# Changing a nanobody against a bacterial 2Fe-2S protein

A phenylalanine on a short helix offers a hydrophobic foothold amid the charged side chains of this site. It belongs to the target, a bacterial 2Fe-2S iron-sulfur cluster binding domain-containing protein, and the binder is a nanobody. All structures and effects on binding here are a prediction model's presumably reasonable guesses, and none is measured.

Target sequence: MPKLTIYNPRGELEAEGEVESGTNLLQASVKLGAKHGSACGGVCSCSTCHCWVKKGFDSLSEQEDNEADILDRAFDVKPISRLGCQAEISNEDVVYQITEESERTWYDEHPKERHEAEAKGLWPPKK

Starting nanobody: QVQLQESGGGLVQAGGSLRLTCALSERTDNLIAMGWFRQPPGKEREFVASLIWKRGRTHYTDSVKGRFTISRDNAENTLYLQMNSLKTEDTAVYYCAAHFDESSYGGLPELYWGQGTQVTVSS

Modelled complex:
């Protein structure tokens, strides 16, 4: 099974593990417990699952026109940008980084976890 | 080892055109994507356009869509940015960037950057 490695927006390791081929990055992030948000619930109608694929980019499923159109409106787009809900893992290992917008979206969708992180001074990120 | 060199910048009147060129110093099979970024005066560097090298898919920021065209010459390891209908807000230092699939499993790869070429659009 391919290994998936996920970094948070600050470049810190957030999660890693083996995932099944055919799983998209967003689905895999849920299984691995990463804070990869998606306001539309993974139906390719928003850019909040935007991530940066650091390794294994060419092994992911082909980007279709609907994903490309949504990505053009995302914040902090890079040449290696994908929407996590549209990028399916094949047979090669993948490394990706969650965007700041996606992490914020995750916390907006998980208010208990957000409040706990705020109480510990861990959210929002300082700087 | 890998170096990126931009050229083609200059002074142009609004409504004019320029073509930027970015040359890679070495041919490599692990090139994933290349793109153009720009840094307007007093602002942070921002994304302009990108091209996924093997698959050829392109992306553009909204403000340049329909005016700029990113393209490549695979035989010469060269990326182009054709900039048409230039506006004064396009004034910036333009940077070429490349991403390679060479990172270690324990770290994040660095995006490789060129030195930049100045584009100035006068009214």
């Amino acid at each position: 099974m391919p290994k998936l490695t996920i970094y948070n927006p600050r470049g810190e390791l957030e999660a890693e593990g083996e995932v099944e081929s055919g799983t998209n990055l967003l689905q895999a992030s849920v299984k691995l417990g990463a804070k990869h948000g998606s306001a539309c619930g993974g139906v390719c109608s928003c850019s909040t699952c935007h991530c940066w694929v650091k390794k294994g980019f060419d092994s992911l499923s082909e980007q279709e026109d609907n994903e490309a159109d949504i990505l053009d409106r995302a914040f902090d787009v890079k040449p290696i940008s994908r929407l996590g809900c549209q990028a399916e893992i094949s047979n090669e290992d993948v490394v990706y980084q969650i965007t700041e917008e996606s992490e914020r979206t995750w916390y907006d969708e998980h208010p208990k976890e957000r409040h706990e992180a705020e109480a510990k001074g861990l959210w929002p990120p300082k700087k | 080892q890998v170096q990126l060199q931009e050229s083609g910048g200059g002074l142009v009147q609004a409504g004019g055109s320029l073509r930027l060129t970015c040359a890679l110093s070495e041919r490599t099979d692990n090139l994933i994507a290349m793109g153009w970024f720009r840094q307007p005066p007093g602002k942070e560097r921002e994304f302009v356009a990108s091209l996924i090298w093997k698959r050829g898919r392109t992306h553009y920021t909204d403000s340049v869509k329909g005016r700029f065209t990113i393209s490549r010459d695979n035989a010469e390891n060269t990326l182009y940015l054709q900039m048409n209908s230039l506006k004064t807000e396009d004034t910036a230092v333009y940077y070429c960037a490349a991403h390679f699939d060479e990172s270690s499993y324990g770290g994040l790869p660095e995006l490789y950057w060129g030195q930049g070429t100045q584009v100035t659009v006068s009214s």

Numbering runs sequentially along each chain and follows no antibody scheme. At the start, CDR1, CDR2 and the framework cover target Phe57, Val77 and Pro79. CDR2 also meets the acidic stretch from target Asp58 to Asp72, while CDR3 lies against target Lys54 and Lys55. Every change is made in the binder.

Design 1. His99Asn/Asp101Leu/Ser103Thr alters CDR3. His99 rests on target Lys54 and Ile80 and hydrogen-bonds to the Lys54 backbone. Asp101 touches target Lys55 and bonds to the Gly56 backbone, while Ser103 has no steady partner. Predicted affinity falls sharply, and no reliable pose emerges. Disturbing those hydrogen bonds may be responsible, but the changes cannot be judged separately.

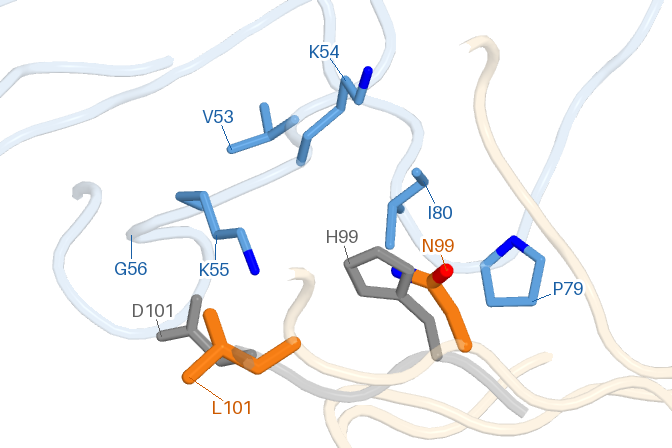
His99Asn and Asp101Leu near target Lys54, Lys55, Gly56 and Ile80, with old side chains gray, new ones orange and target residues blue. These views use one predicted model apiece and draw its polar contacts as dashes; the text goes by what most predictions agree on, which may be fewer bonds.

Design 2. Arg55Phe replaces a CDR2 arginine that bonds to the backbone of target Asp58 and Leu60, forms a salt bridge with Glu62 and sits near the like-charged Arg82. Predicted affinity holds about level, and the starting design remains the running best. The ring lies on target Glu62, and binder Lys54 gains contact with target Asp58. This packing and relief from repulsion may offset the lost polar bonds.

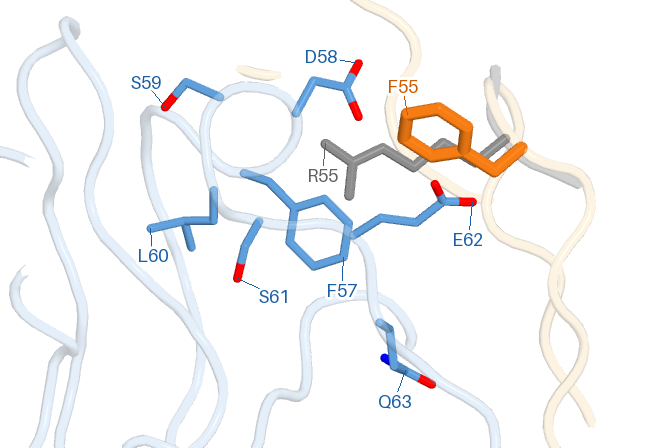
Arg55Phe beside target Asp58, Leu60 and Glu62.

Design 3. Tyr105Glu puts an acid in place of a CDR3 ring that leans on target Lys55. The change is computed to be roughly neutral and is not kept. The glutamate finds no lasting partner, and binder His99 stops packing against target Lys54. The tyrosine's contact seems to contribute little.

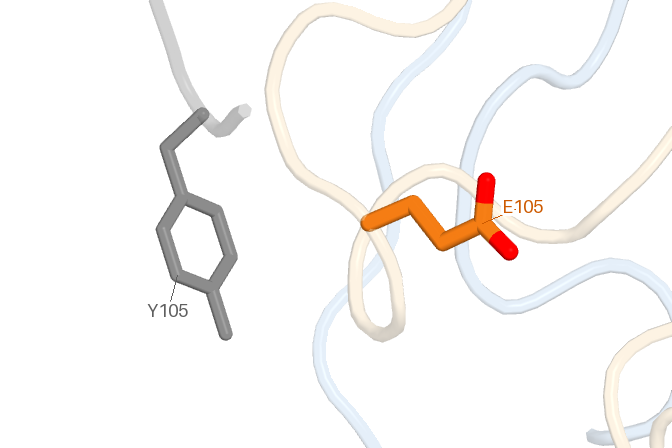
Tyr105Glu, with the old binder laid onto the new pose and no target residue close enough to draw.

Design 4. Ile52Ala shortens a CDR2 side chain that touches target Phe57. Predicted affinity rises greatly, making this the running best. Alanine still reaches Phe57, and binder Lys54 and His59 gain packing on target Asp58 and Asp72, respectively, although binder Asp101 loses its bond to target Gly56. The smaller side chain probably lets CDR2 settle more comfortably around the ring.

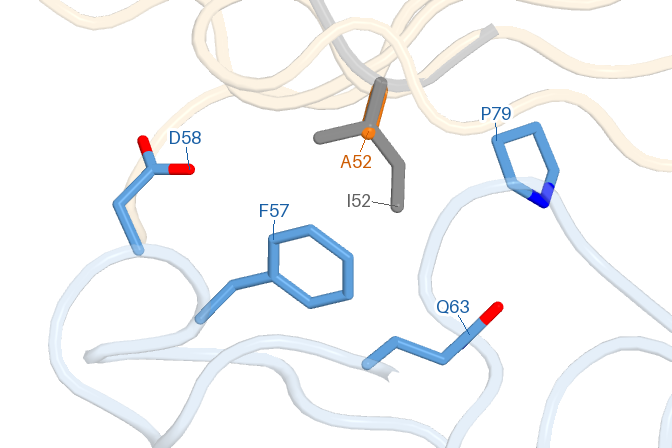
Ile52Ala with target Phe57, Asp58, Gln63 and Pro79.

Design 5. Gly107Glu adds a charged side chain at a CDR3 position with no stable target contact. Predicted affinity barely moves, so glycine stays. The glutamate also finds no partner, which may explain the indifference.

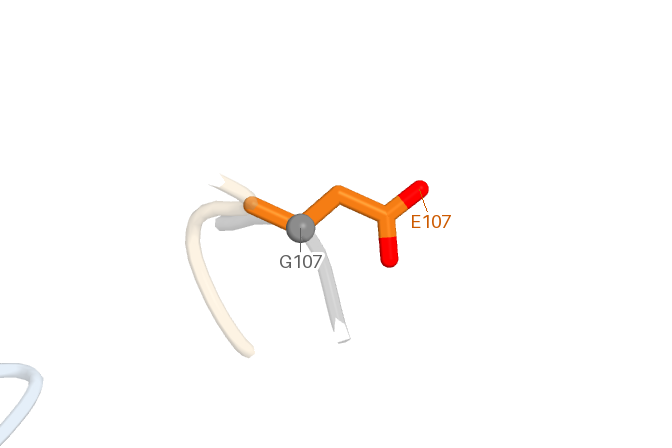
Gly107Glu, with no target residue near enough to show.

Design 6. Tyr105Thr removes a ring that, in the running best, no longer holds a steady contact. The computed effect is about neutral, and the change is set aside. Threonine makes no lasting contact either, so little seems to be gained or lost.

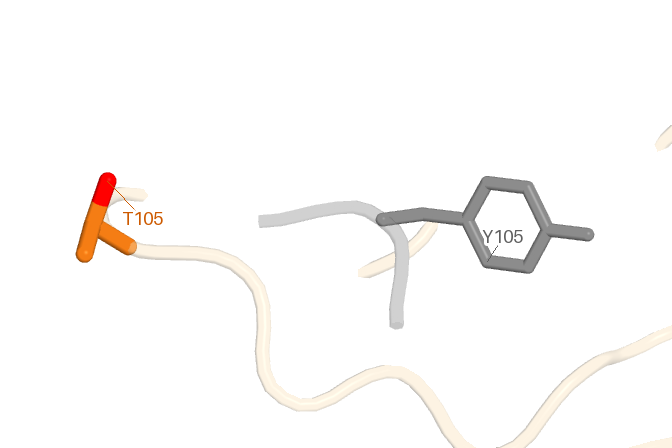
Tyr105Thr, with the old binder overlaid on the new pose and no target residue in drawing range.

Design 7. Gly35Leu/Arg55Tyr/Leu108Gln spans all three CDRs. Gly35 grazes target Pro79, Arg55 bonds to the backbone of target Asp58 and Leu60, and Leu108 lies against target Tyr7, Gly11 and Lys54. The combination is computed to be strongly unfavorable. Leu35 reaches Pro79, but binder Phe37 and Ser50 lose it, and binder Phe47 leaves target Val77. Tyr55 keeps only packing on target Glu62, and Gln108 disengages. Bulk at position 35 may prop the framework away, though the other changes could share the blame.

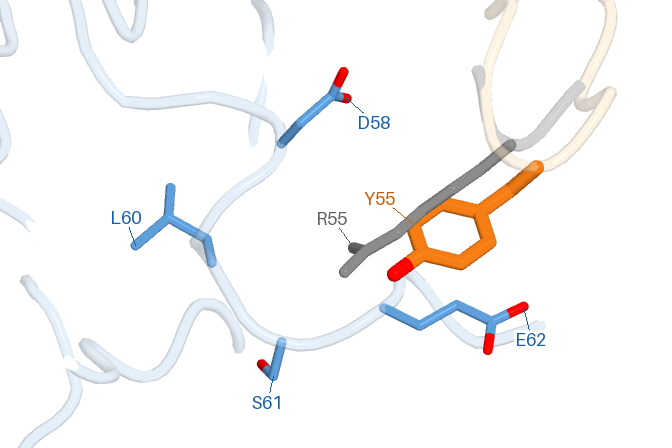
Arg55Tyr beside target Asp58, Leu60, Ser61 and Glu62.

Design 8. Ala33Phe/Arg57Gln/Pro109Trp introduces two large rings and removes a charge. Ala33 sits on target Pro79, and Pro109 brushes target Lys54. Arg57 touches target Gln63 and Ala68, bonds to the Gln63 backbone and pairs with Asp65. Predicted affinity falls steeply, and the nanobody cannot be placed with confidence. Crowding and loss of the salt bridge are both plausible causes.

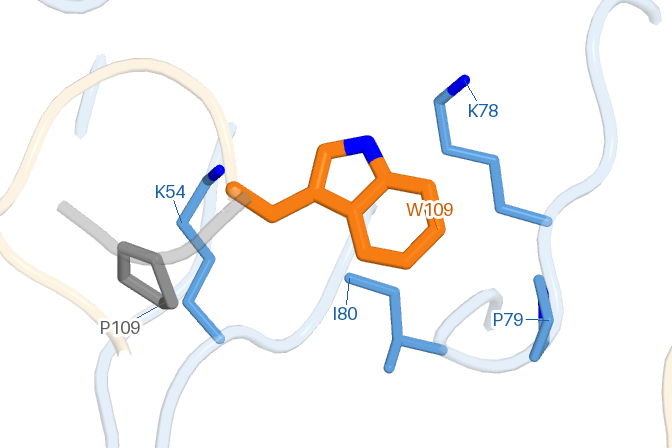
Pro109Trp near target Lys54, Lys78, Pro79 and Ile80.

Design 9. Ile32Val/Ser103Pro/Tyr105Thr trims a CDR1 residue resting on target Phe57 and alters CDR3, where Ser103 skims target Lys55 and Tyr105 has no steady partner. The set is computed to be favorable, and all three changes are carried forward. Val32 keeps the Phe57 contact, Pro103 has none, and the Thr105 backbone bonds to target Tyr7. Binder Asp101 regains its bond to target Gly56. Proline may help shape the loop, but no single change can be credited.

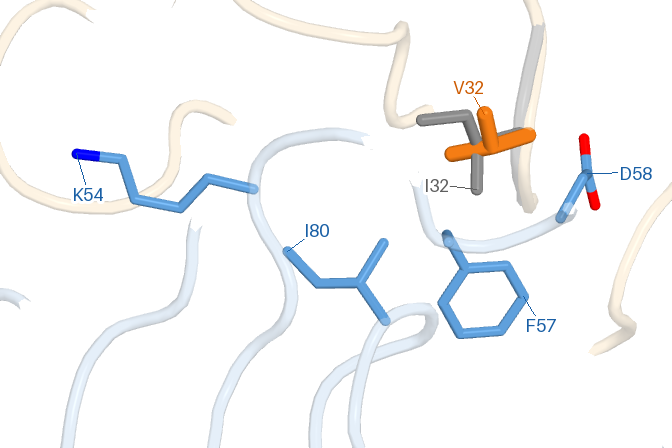
Ile32Val with target Lys54, Phe57, Asp58 and Ile80.

Design 10. Ala33Val adds two methyl groups to the CDR1 residue that sits on target Pro79. A large fall in predicted affinity follows. Valine still touches Pro79, but binder Ala52 loses target Phe57, binder Arg57 loses target Ala68, and the binder Tyr60 backbone loses a bond to target Asp72. The added bulk probably acts as a wedge, disturbing contacts well beyond its own position.

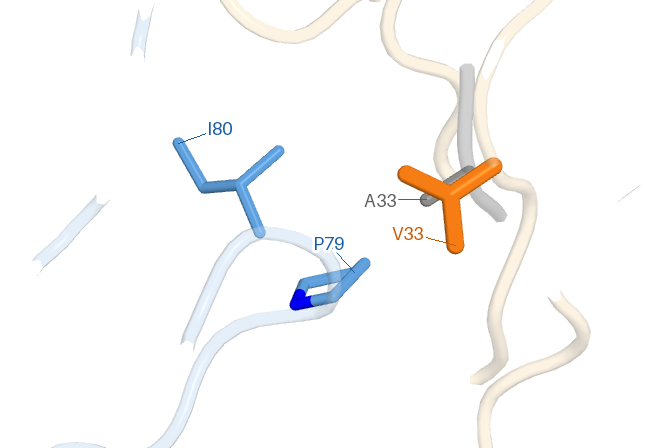
Ala33Val against target Pro79 and Ile80.

Design 11. His99Leu exchanges a polar CDR3 ring, here packed against target Ile80, for an aliphatic side chain. This is computed to be highly unfavorable, leaving no dependable pose. Histidine's flat shape or hydrogen-bonding ability may be needed, a reading that also fits the asparagine in design 1.

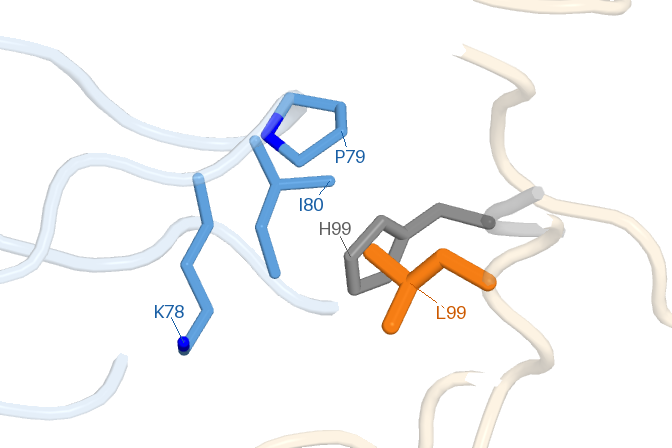
His99Leu near target Lys78, Pro79 and Ile80.

Design 12. Asp101Gly/Gly106Thr/Leu108Ile reworks CDR3. Asp101 contacts target Lys55 and the Gly56 backbone, the Gly106 backbone bonds to target Tyr7, and Leu108 lightly touches target Pro9, Gly11, Lys54 and Gln97. Predicted affinity falls far below that of the running best, and the pose becomes uncertain. Adding one glycine and removing another may alter the shapes the loop can adopt.

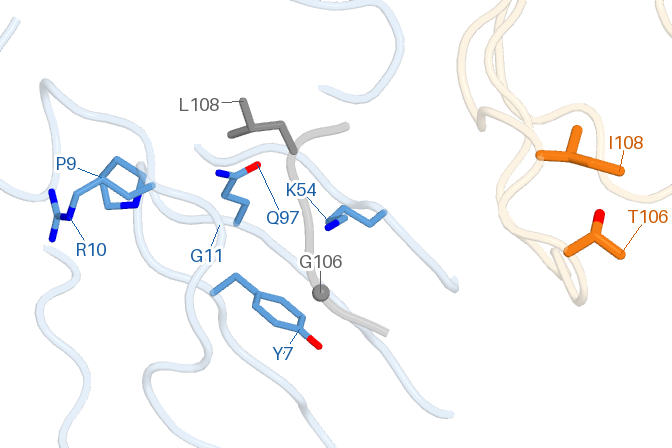
Leu108Ile and Gly106Thr laid onto the earlier design's pose, near target Tyr7, Pro9, Gly11, Lys54 and Gln97.

Design 13. In Gly35Ser/Arg55His/Ser104Arg, the old glycine just reaches target Pro79, and the old serine grazes target Tyr7 and Val95. Arg55 bonds to the backbone of target Asp58, Leu60 and Ser61. Together the changes are computed to be very unfavorable. Without a trustworthy pose, the contacts cannot explain why.

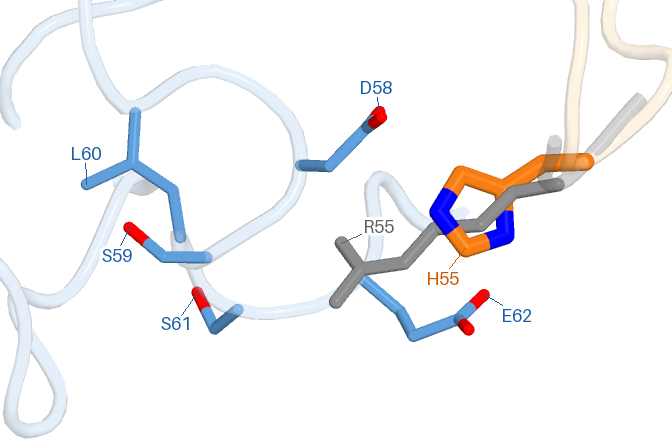
Arg55His beside the target stretch from Asp58 to Glu62.

Design 14. Gly107Glu returns, now replacing a glycine whose backbone bonds to target Gly11 and Lys54. Predicted affinity rises, and the design becomes the running best. The glutamate has no steady target contact, but binder Leu108 packs against target Gln97 and the binder Pro109 backbone bonds to target Lys54. The benefit is probably indirect, through loop shape. Its neutrality in design 5 suggests that it depends on the changes from design 9.

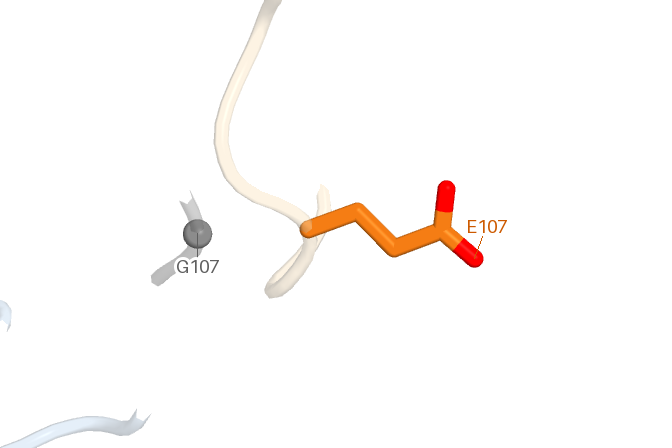
Gly107Glu, with the old binder superposed on the new pose and no target residue close enough to appear.

Design 15. Leu31Phe/Arg55His/Leu108Ser changes one residue in each CDR. Leu31 has no regular partner, Arg55 bonds to the backbone of target Asp58 and Leu60, and Leu108 covers target Tyr7, Lys54 and Gln97. Predicted affinity falls. Phe31 and Ser108 make only glancing contacts, and His55 merely rests on target Glu62. Binder Lys54 loses its salt bridge to target Asp58, while binder His99 and Pro109 each lose an interaction with target Lys54. Weakening at either end of the site could account for the result.

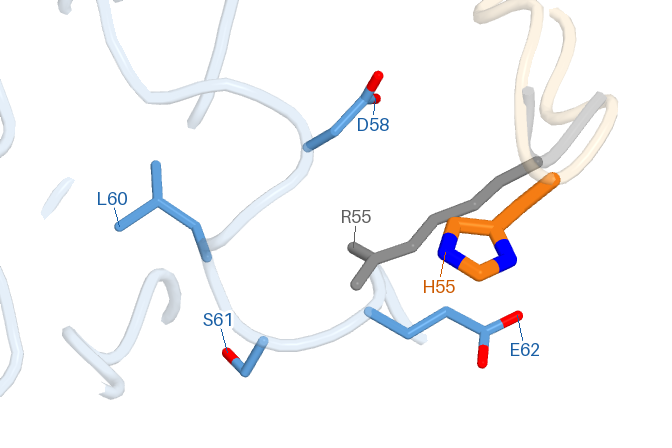
Arg55His with target Asp58, Leu60, Ser61 and Glu62.

Design 16. Ala52Thr/Arg57Tyr/Leu108Phe replaces the alanine on target Phe57, the arginine engaging target Gln63, Asp65 and Ala68, and the leucine on target Tyr7, Lys54 and Gln97. The result is computed to be markedly unfavorable. Thr52 retains Phe57, but Tyr57 keeps only packing on Gln63. Phe108 loses Tyr7, which instead bonds to the binder Gly106 backbone. The lost salt bridge and renewed branching at position 52 are likely contributors, though neither is isolated.

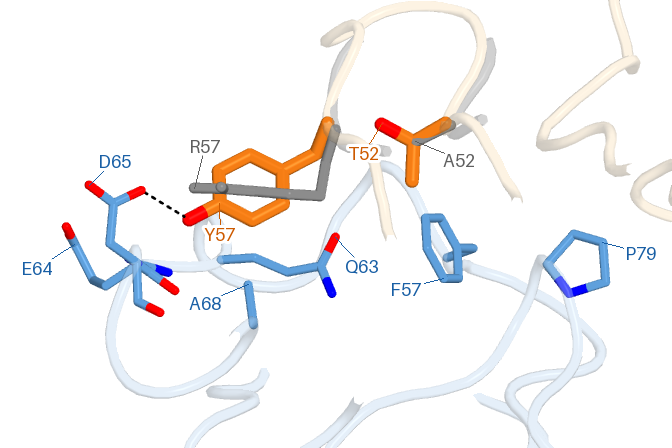
Arg57Tyr and Ala52Thr near target Phe57, Gln63, Asp65 and Ala68.

The overall best is design 14, carrying Ile32Val/Ile52Ala/Ser103Pro/Tyr105Thr/Gly107Glu. Its modelled interface is confident, and its predicted affinity is far above that of the start.

Final nanobody: QVQLQESGGGLVQAGGSLRLTCALSERTDNLVAMGWFRQPPGKEREFVASLAWKRGRTHYTDSVKGRFTISRDNAENTLYLQMNSLKTEDTAVYYCAAHFDEPSTGELPELYWGQGTQVTVSS

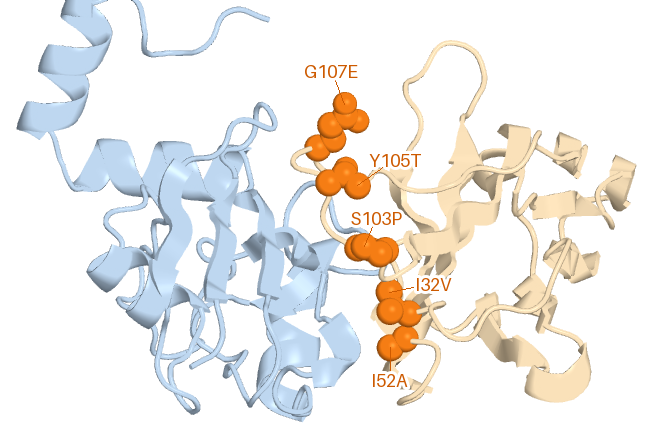
The whole final complex, with the target pale blue, the binder pale orange and side chains that differ from the start as orange spheres.

The predictions favor a close fit around target Phe57 and Pro79, with alanines at binder positions 33 and 52. Binder Val32, Phe37 and Ser50 complete this patch, and binder Phe47 covers target Val77. The acidic stretch is met by basic and polar side chains: binder Lys54, Arg57 and Lys65 pair with target Asp58, Asp65 and Asp72, respectively, and binder His59 bonds to target Gln63 and Asp72. Binder position 55 keeps arginine, although phenylalanine is tolerated in the starting design.

Around target Lys54, the favored CDR3 keeps His99, Asp101, Leu108 and Pro109, with only the histidine tested alone. Binder positions 105 and 107 are more permissive, and the value of a change there can depend on the rest of the design. The clearest things to avoid are larger, branched side chains at binder positions 33 and 52 and leucine at 99. Enlarging binder Gly35 or replacing binder Arg57 or Leu108 also looks risky, though that evidence comes only from combined changes.